Replacing interface residues one at a time in a minibinder against FliS

The target is the flagellar export chaperone FliS from an unclassified *Desulfotomaculum*.

Target sequence: MVKEQITSYAQNKVTTAPPEKLVLMLYEEALNFIAQAKQALEAGNLAKTNYFLGCSQKILNELRASLNFEAGEIAFNLERIYEYLNFRLMQANVKKDAKVLTEVVELLTEIKGAWAKSACKLSS

Starting binder, 76 residues: QDLDFDLAALVQTDEGIDIAVAVFRHLPPERQRRQIRSLREARRSGRVSAERFARALERLEPYLDPEARREVEAFL

This is the structural model for those sequences.
Amino acid sequence: MVKEQITSYAQNKVTTAPPEKLVLMLYEEALNFIAQAKQALEAGNLAKTNYFLGCSQKILNELRASLNFEAGEIAFNLERIYEYLNFRLMQANVKKDAKVLTEVVELLTEIKGAWAKSACKLSS
Amino acid sequence: QDLDFDLAALVQTDEGIDIAVAVFRHLPPERQRRQIRSLREARRSGRVSAERFARALERLEPYLDPEARREVEAFL
């Protein structure tokens, strides 16, 4: 009985991930943490830099864990993209490299825009 | 570790094309050319339909450098 309600709800609204609103909120939260990490790095506060980058990586792990691989090959590509971004955040943290953080922000922002565009089409 | 993705798989849906455009724009030119050659091969082998290929190229075309454009010029 409950199984039928859950299945119908999931099938109608989500193709690869949790509801589009939740996904967009996770992107925004990750970008906010990276922005704070970048500010901390520019101020020489390495403890805060490490903390905020860790927070952003946890968000990317949540995005990766939320992927629905039964929705098609797009989920496998998104998984590879999230793994790449996590690696680049780790690399930026180890090397204290603000340029890498800027590159991550640019790519995440573009992917977020693509999600927002798709969510808009789905809701209209 | 390089940004690795399967453009042919992404272009199978409109949502995937949106993602493909986003990540494609962040590749250096040589990597963009490699992805375009791979997409062309996927079209030739039938893995990507003519319709999906055309829709993807329409969206990617503004970002193609001259060499990448030549790889798919016959289809534009």

Every structure and every binding effect described here came out of computation; none was measured in a lab.

The first variant had valine in place of Leu3. Leu3 sits in the loop that leads into the binder's first helix, and in the starting design its side chain rested against the target's Ile81 and Tyr84. Next to the starting design, the valine variant was predicted to bind the target far worse. The model did not settle on a dependable placement for it, so there are no new contacts to read. Valine is also greasy but shorter, so it probably filled the space beside Ile81 and Tyr84 less well. Leu3 stayed.

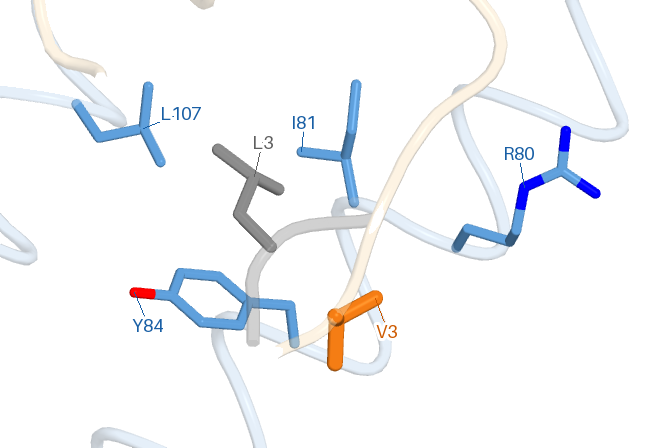
Valine in place of the binder's Leu3, laid onto the earlier design's pose, near the target's Arg80, Ile81, Tyr84 and Leu107; the old side chain is gray, the new one orange and the target blue. Throughout, dashed lines are the polar contacts of just the one model drawn; the text follows the consensus of the predictions, so the two can differ.

Next came histidine in place of Glu15, on the binder's second helix. The glutamate made only marginal contact with the target's Ile74, Ser118 and Leu122. Modeling suggested that, upon this replacement, the binder gained affinity for the target. His15 lay against Ile74, Ala114, Trp115 and Ser118, and the neighboring Ile19 picked up a contact with Ile74. A likely reason is that an aromatic ring suits this mostly nonpolar patch better than a charged acid does. His15 was carried forward into the working design.

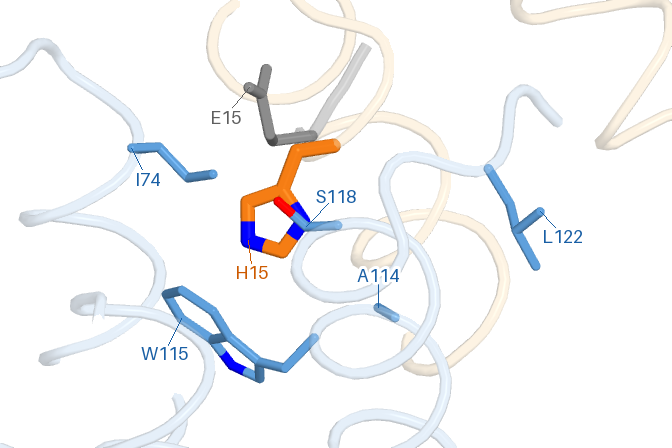
Histidine in place of the binder's Glu15, with the target's Ile74, Ala114, Trp115, Ser118 and Leu122.

The next variant carried leucine in place of Arg25, also on the second helix. Arg25 formed a salt bridge with the target's Glu110. Carrying leucine there, the binder was predicted to attach to the target much less firmly. No trustworthy pose came out, so what leucine would touch is unknown. The simplest inference is that leucine has no charge to pair with Glu110. The working design kept Arg25.

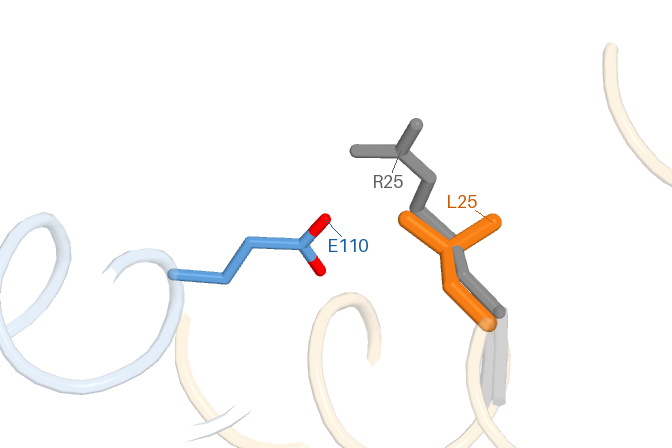
Leucine in place of the binder's Arg25, laid onto the earlier design's pose, beside the target's Glu110.

Position 3 was then revisited, with methionine in place of Leu3. The residue being replaced still lay against the target's Ile81 and Tyr84. Predicted binding of the target by this binder deteriorated badly after the change. Again the model gave no placement worth interpreting. Methionine is about as greasy as leucine but longer and more flexible, so, taken with the valine result, the spot seems to depend on leucine's particular shape and not just on its being nonpolar. Leu3 remained.

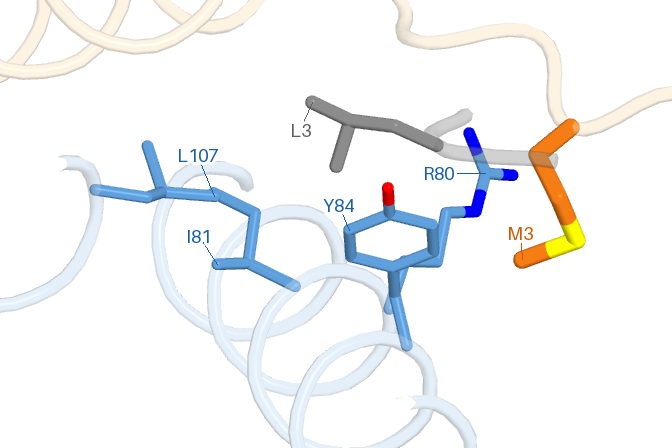
Methionine in place of the binder's Leu3, laid onto the earlier design's pose, near the target's Arg80, Ile81, Tyr84 and Leu107.

The following variant had leucine in place of Asp6, in the same loop. Asp6 looked like an odd fit: its negative charge sat near the target's Glu73, also negative, while its backbone hydrogen-bonded to Asn77. Next to the working design, the leucine variant was predicted to bind far worse. Without a reliable pose, there is no way to see what was lost. Swapping a charged side chain for a greasy one is a drastic change, but the contacts seen before it don't explain why the acid was worth so much. Asp6 stayed.

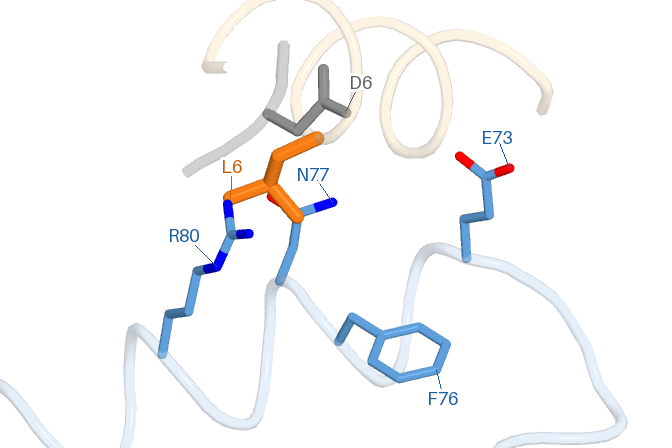
Leucine in place of the binder's Asp6, laid onto the earlier design's pose, with the target's Glu73, Phe76, Asn77 and Arg80.

Valine in place of Asp6 was a second nonpolar test at that position, with the same starting contacts: the nearby like charge of Glu73 and the backbone hydrogen bond to Asn77. Modeling suggested that, upon this replacement, the binder lost a great deal of affinity for the target. Once more no clear pose emerged. A smaller nonpolar side chain therefore fared no better than leucine in any useful sense, and the reason is still not visible in the contacts. The working design was unchanged.

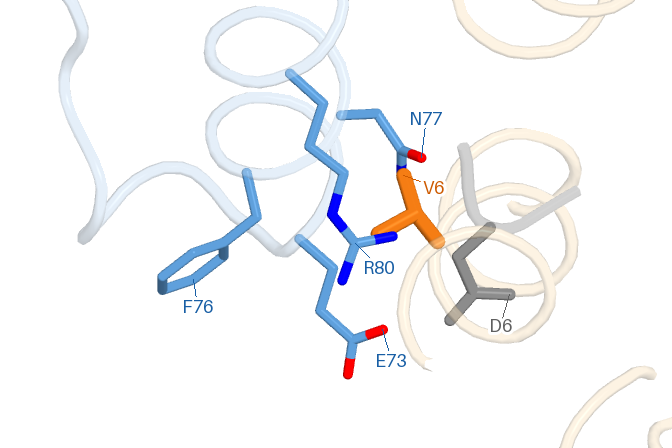
Valine in place of the binder's Asp6, laid onto the earlier design's pose, with the target's Glu73, Phe76, Asn77 and Arg80.

Attention moved to the second helix, with isoleucine in place of His26. The histidine lay against the target's Glu106 and Leu107. Carrying isoleucine, the binder was expected to attach to the target much less firmly. The model could not place this variant with any confidence. Isoleucine could suit Leu107, but it offers nothing polar to the glutamates in this area, which is a plausible reason for the loss. His26 was kept.

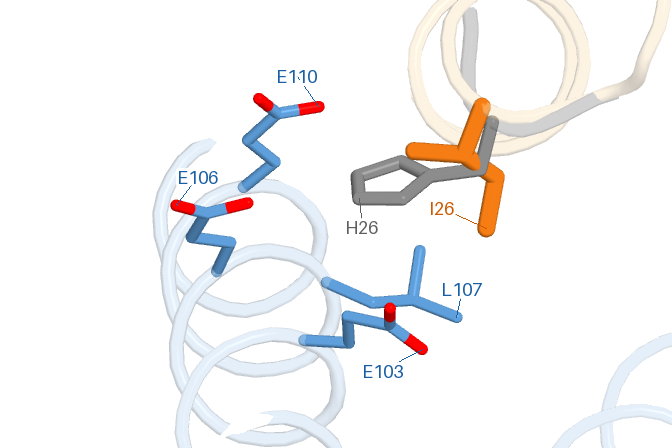
Isoleucine in place of the binder's His26, laid onto the earlier design's pose, with the target's Glu103, Glu106, Leu107 and Glu110.

The next variant had asparagine in place of Asp6. This is the gentlest change possible there: nearly the same size, still polar, but without the charge that sat near Glu73. Predicted binding of the target deteriorated sharply all the same. This time there was a pose to inspect. The backbone hydrogen bond to Asn77 survived, His15 gained a hydrogen bond to the backbone of Ala114, and Ile19 shifted its contact from Ile74 to Ala114. None of that accounts for so large a drop. All three replacements at position 6 removed the negative charge, so the charge seems to matter, for reasons the contacts don't show. Asp6 stayed.

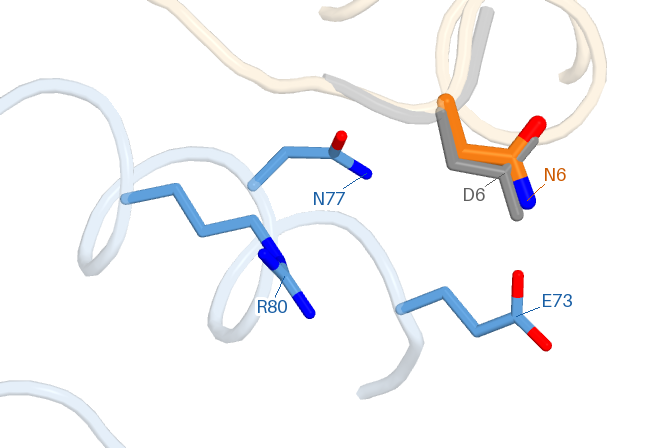
Asparagine in place of the binder's Asp6, with the target's Glu73, Asn77 and Arg80.

Then came arginine in place of His26, which at that point touched the target's Glu106 and Leu107. Next to the working design, the arginine variant was predicted to bind the target better. Arg26 kept both contacts, formed salt bridges with Glu106 and Glu110, and hydrogen-bonded to the backbone of Glu106. Elsewhere, His15 gained a hydrogen bond to the backbone of Ala114, while Leu10 lost its contact with Ile74 and Ala22 its contact with Ile111. A long, positively charged side chain beside two glutamates is the likely reason for the gain. Arg26 joined His15 in the working design.

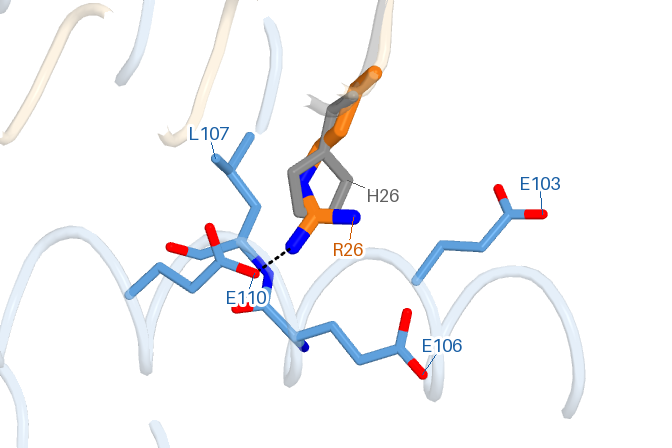
Arginine in place of the binder's His26, with the target's Glu103, Glu106, Leu107 and Glu110.

Leucine in place of Phe5 returned the work to the first loop. Phe5 only grazed the target's Asn77 and Arg80. Modeling suggested that, upon this replacement, the binder lost affinity for the target. On paper the new side chain did more, lying against Asn77 and Ile81, and Leu10 regained Ile74. But the salt bridge between the binder's Asp4 and the target's Arg80 disappeared, which may be what cost it. Phe5 stayed.

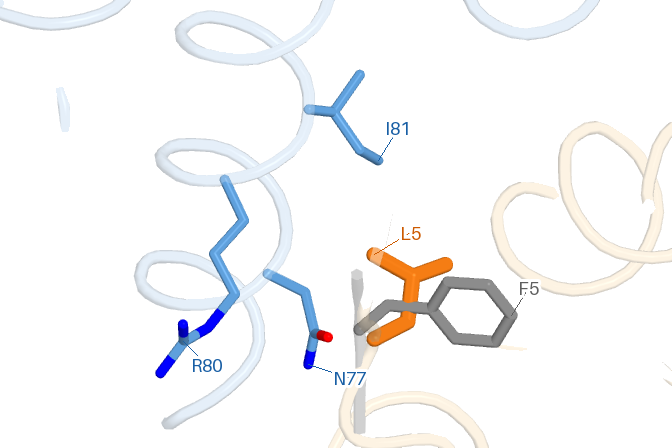
Leucine in place of the binder's Phe5, with the target's Asn77, Arg80 and Ile81.

Valine in place of Phe5 tried a still smaller side chain at the same lightly used spot. Carrying it, the binder was predicted to attach to the target less firmly. Val5 touched Ile81, and the salt bridge from Asp4 to Arg80 was missing again. With both variants showing the same loss, Phe5 may help indirectly, its bulk keeping the loop in a position where Asp4 can pair with Arg80. The working design kept the phenylalanine.

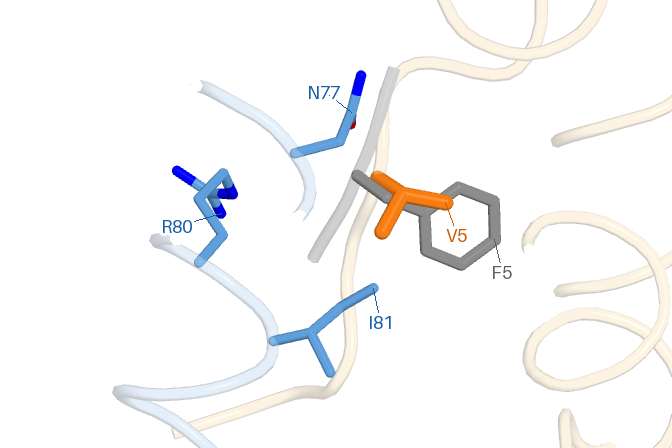
Valine in place of the binder's Phe5, with the target's Asn77, Arg80 and Ile81.

The next variant had phenylalanine in place of Gln1, the first residue of the chain, whose side chain lay against the target's Phe87. Predicted binding of the target by this binder deteriorated greatly. Locally it looked fine: Phe1 kept Phe87 and added Tyr84, as one might hope when aromatic residues meet. The visible losses were farther away, where Asp14 no longer formed its salt bridge with Lys121 and Asp18 no longer lay against Lys117. Those may have contributed, though how a change at position 1 would cause them is unclear. Gln1 stayed.

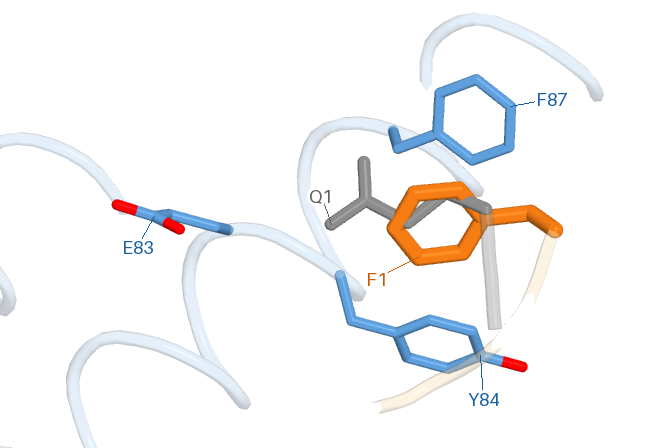
Phenylalanine in place of the binder's Gln1, with the target's Glu83, Tyr84 and Phe87.

Position 15 came up again, with phenylalanine in place of His15. The histidine touched the target's Ile74, Ala114, Trp115 and Ser118 and hydrogen-bonded to the backbone of Ala114. Next to the working design, the phenylalanine variant was predicted to bind the target better. Phe15 gave up the hydrogen bond but touched the same four residues, and Ile19 now met Ile111 and Ala114 in place of Ile74. The likely reason is that a fully nonpolar ring is more at home among Ile74, Ala114 and Trp115. Phe15 replaced His15 in the working design, alongside Arg26.

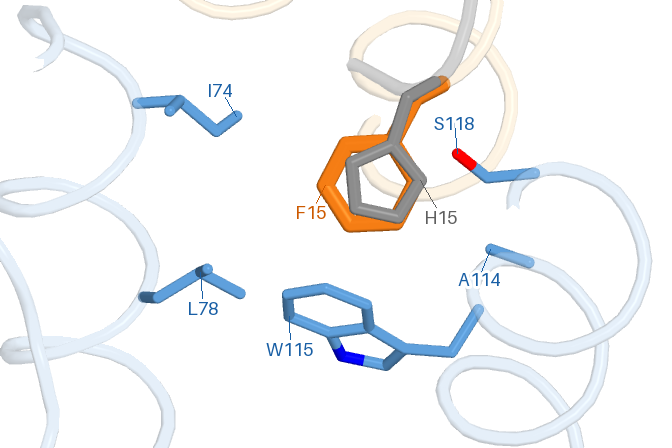
Phenylalanine in place of the binder's His15, with the target's Ile74, Leu78, Ala114, Trp115 and Ser118.

The next variant carried tyrosine in place of Arg26, which in the working design lay against the target's Leu107 and formed a salt bridge with Glu110. Modeling suggested that, upon this replacement, the binder lost much of its affinity for the target. Tyr26 still touched Leu107, and Val23 gained a contact there too, but the salt bridge was gone. So was a more distant one, between the binder's Arg47 and the target's Glu73. Losing the positive charge next to Glu110 is the most direct explanation. Arg26 stayed.

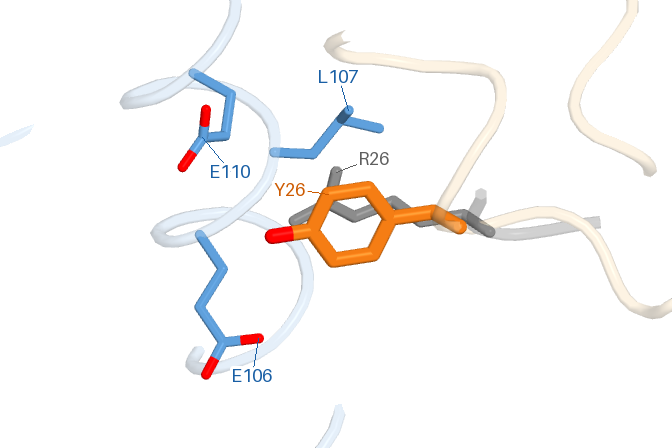
Tyrosine in place of the binder's Arg26, with the target's Glu106, Leu107 and Glu110.

Histidine in place of Ile19 tested a residue near the middle of the second helix. Ile19 lay against the target's Ile111 and Ala114. Carrying histidine, the binder was predicted to attach to the target far less firmly. The pose was too uncertain to show new contacts. A polar ring is probably a poor match for such nonpolar neighbors. Ile19 was retained.

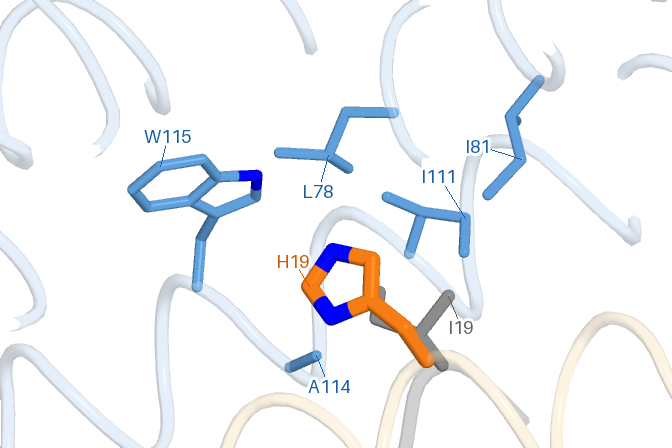
Histidine in place of the binder's Ile19, with the target's Leu78, Ile81, Ile111, Ala114 and Trp115.

Methionine in place of Ile19 kept the position nonpolar, trading a compact branched side chain for a long flexible one. Predicted binding of the target deteriorated. Met19 lay against Leu78 and no longer against Ile111 or Ala114, so the change of shape probably cost the original fit. Ile19 stayed.

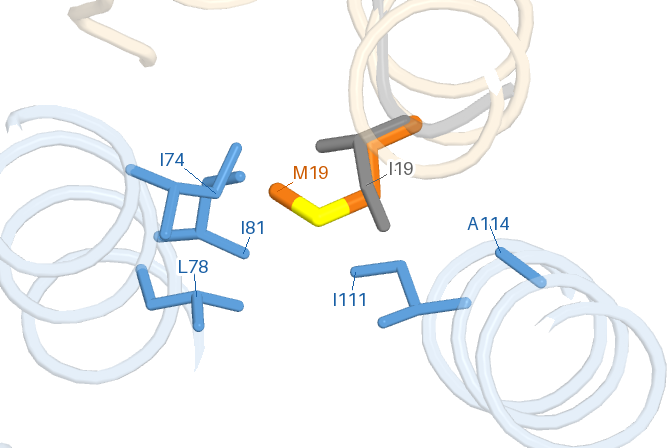
Methionine in place of the binder's Ile19, with the target's Ile74, Leu78, Ile81, Ile111 and Ala114.

The next variant had methionine in place of Ala22, one helical turn further along. The small alanine touched the target's Glu110. Next to the working design, this variant was predicted to bind worse. Met22 kept Glu110 and added Ile111, but both Asp18 and Ile19 lost their contacts with Ala114. The larger side chain may have taken up room that its neighbors needed. Ala22 stayed.

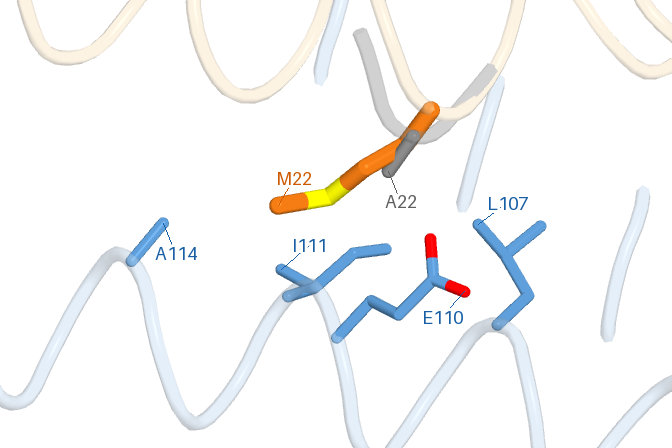
Methionine in place of the binder's Ala22, with the target's Leu107, Glu110, Ile111 and Ala114.

Phenylalanine in place of Ile19 was the last variant, with the isoleucine still resting on the target's Ile111 and Ala114. Modeling suggested that, upon this replacement, the binder lost a great deal of affinity for the target. Yet Phe19 touched more than its predecessor: Ile74, Asn77, Leu78, Ile81 and Ile111. Leu3 also regained Ile81, and Arg26 gained a salt bridge with Glu106. Against that, Ala114 was no longer touched and the bridge from Arg47 to Glu73 was lost. The ring is probably too large for the spot.

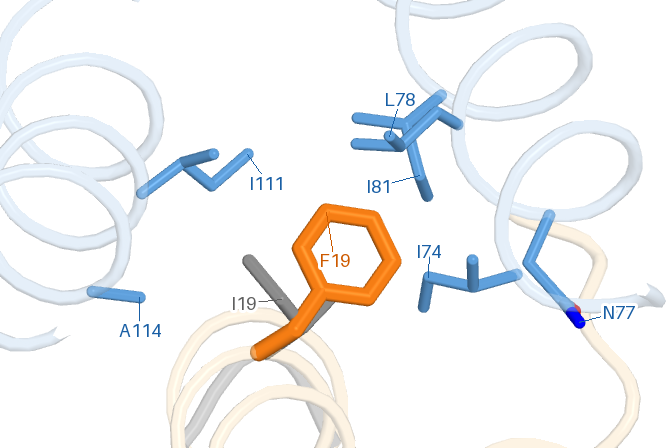
Phenylalanine in place of the binder's Ile19, with the target's Ile74, Asn77, Leu78, Ile81, Ile111 and Ala114.

The best design overall was therefore the one with Phe15 and Arg26, the other positions being as they were at the start. It was predicted to bind far better than the starting design, with a confidently modeled interface.

Final binder: QDLDFDLAALVQTDFGIDIAVAVFRRLPPERQRRQIRSLREARRSGRVSAERFARALERLEPYLDPEARREVEAFL

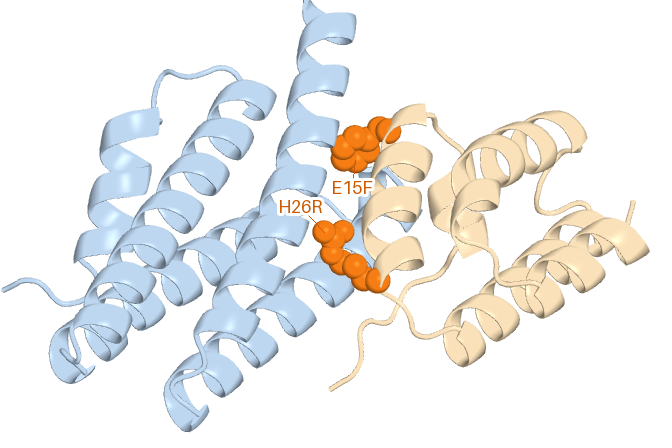
The whole final complex, target pale blue and binder pale orange, with the side chains that differ from the start as orange spheres.

As for what this target wants, the predictions favor a second helix that does most of the work. Position 15 should carry a nonpolar aromatic side chain for the target's Ile74, Ala114 and Trp115; phenylalanine came out ahead of histidine, and histidine ahead of glutamate. Positions 25 and 26 favor arginine, facing the acidic stretch around Glu106 and Glu110, and greasy replacements there looked costly. Position 19 favors isoleucine over a polar, longer or bulkier side chain, and position 22 favors something as small as alanine.

In the first loop, the predictions favor leaving Leu3, Phe5, Asp6 and Gln1 alone. Leucine at position 3 outdid both of its close relatives. Asp6 is worth keeping even though its contacts don't say why. Above all, extra contact from one new side chain is a poor guide by itself: several replacements touched more of the target and were still predicted to bind worse, often with a salt bridge or a neighbor's contact lost elsewhere.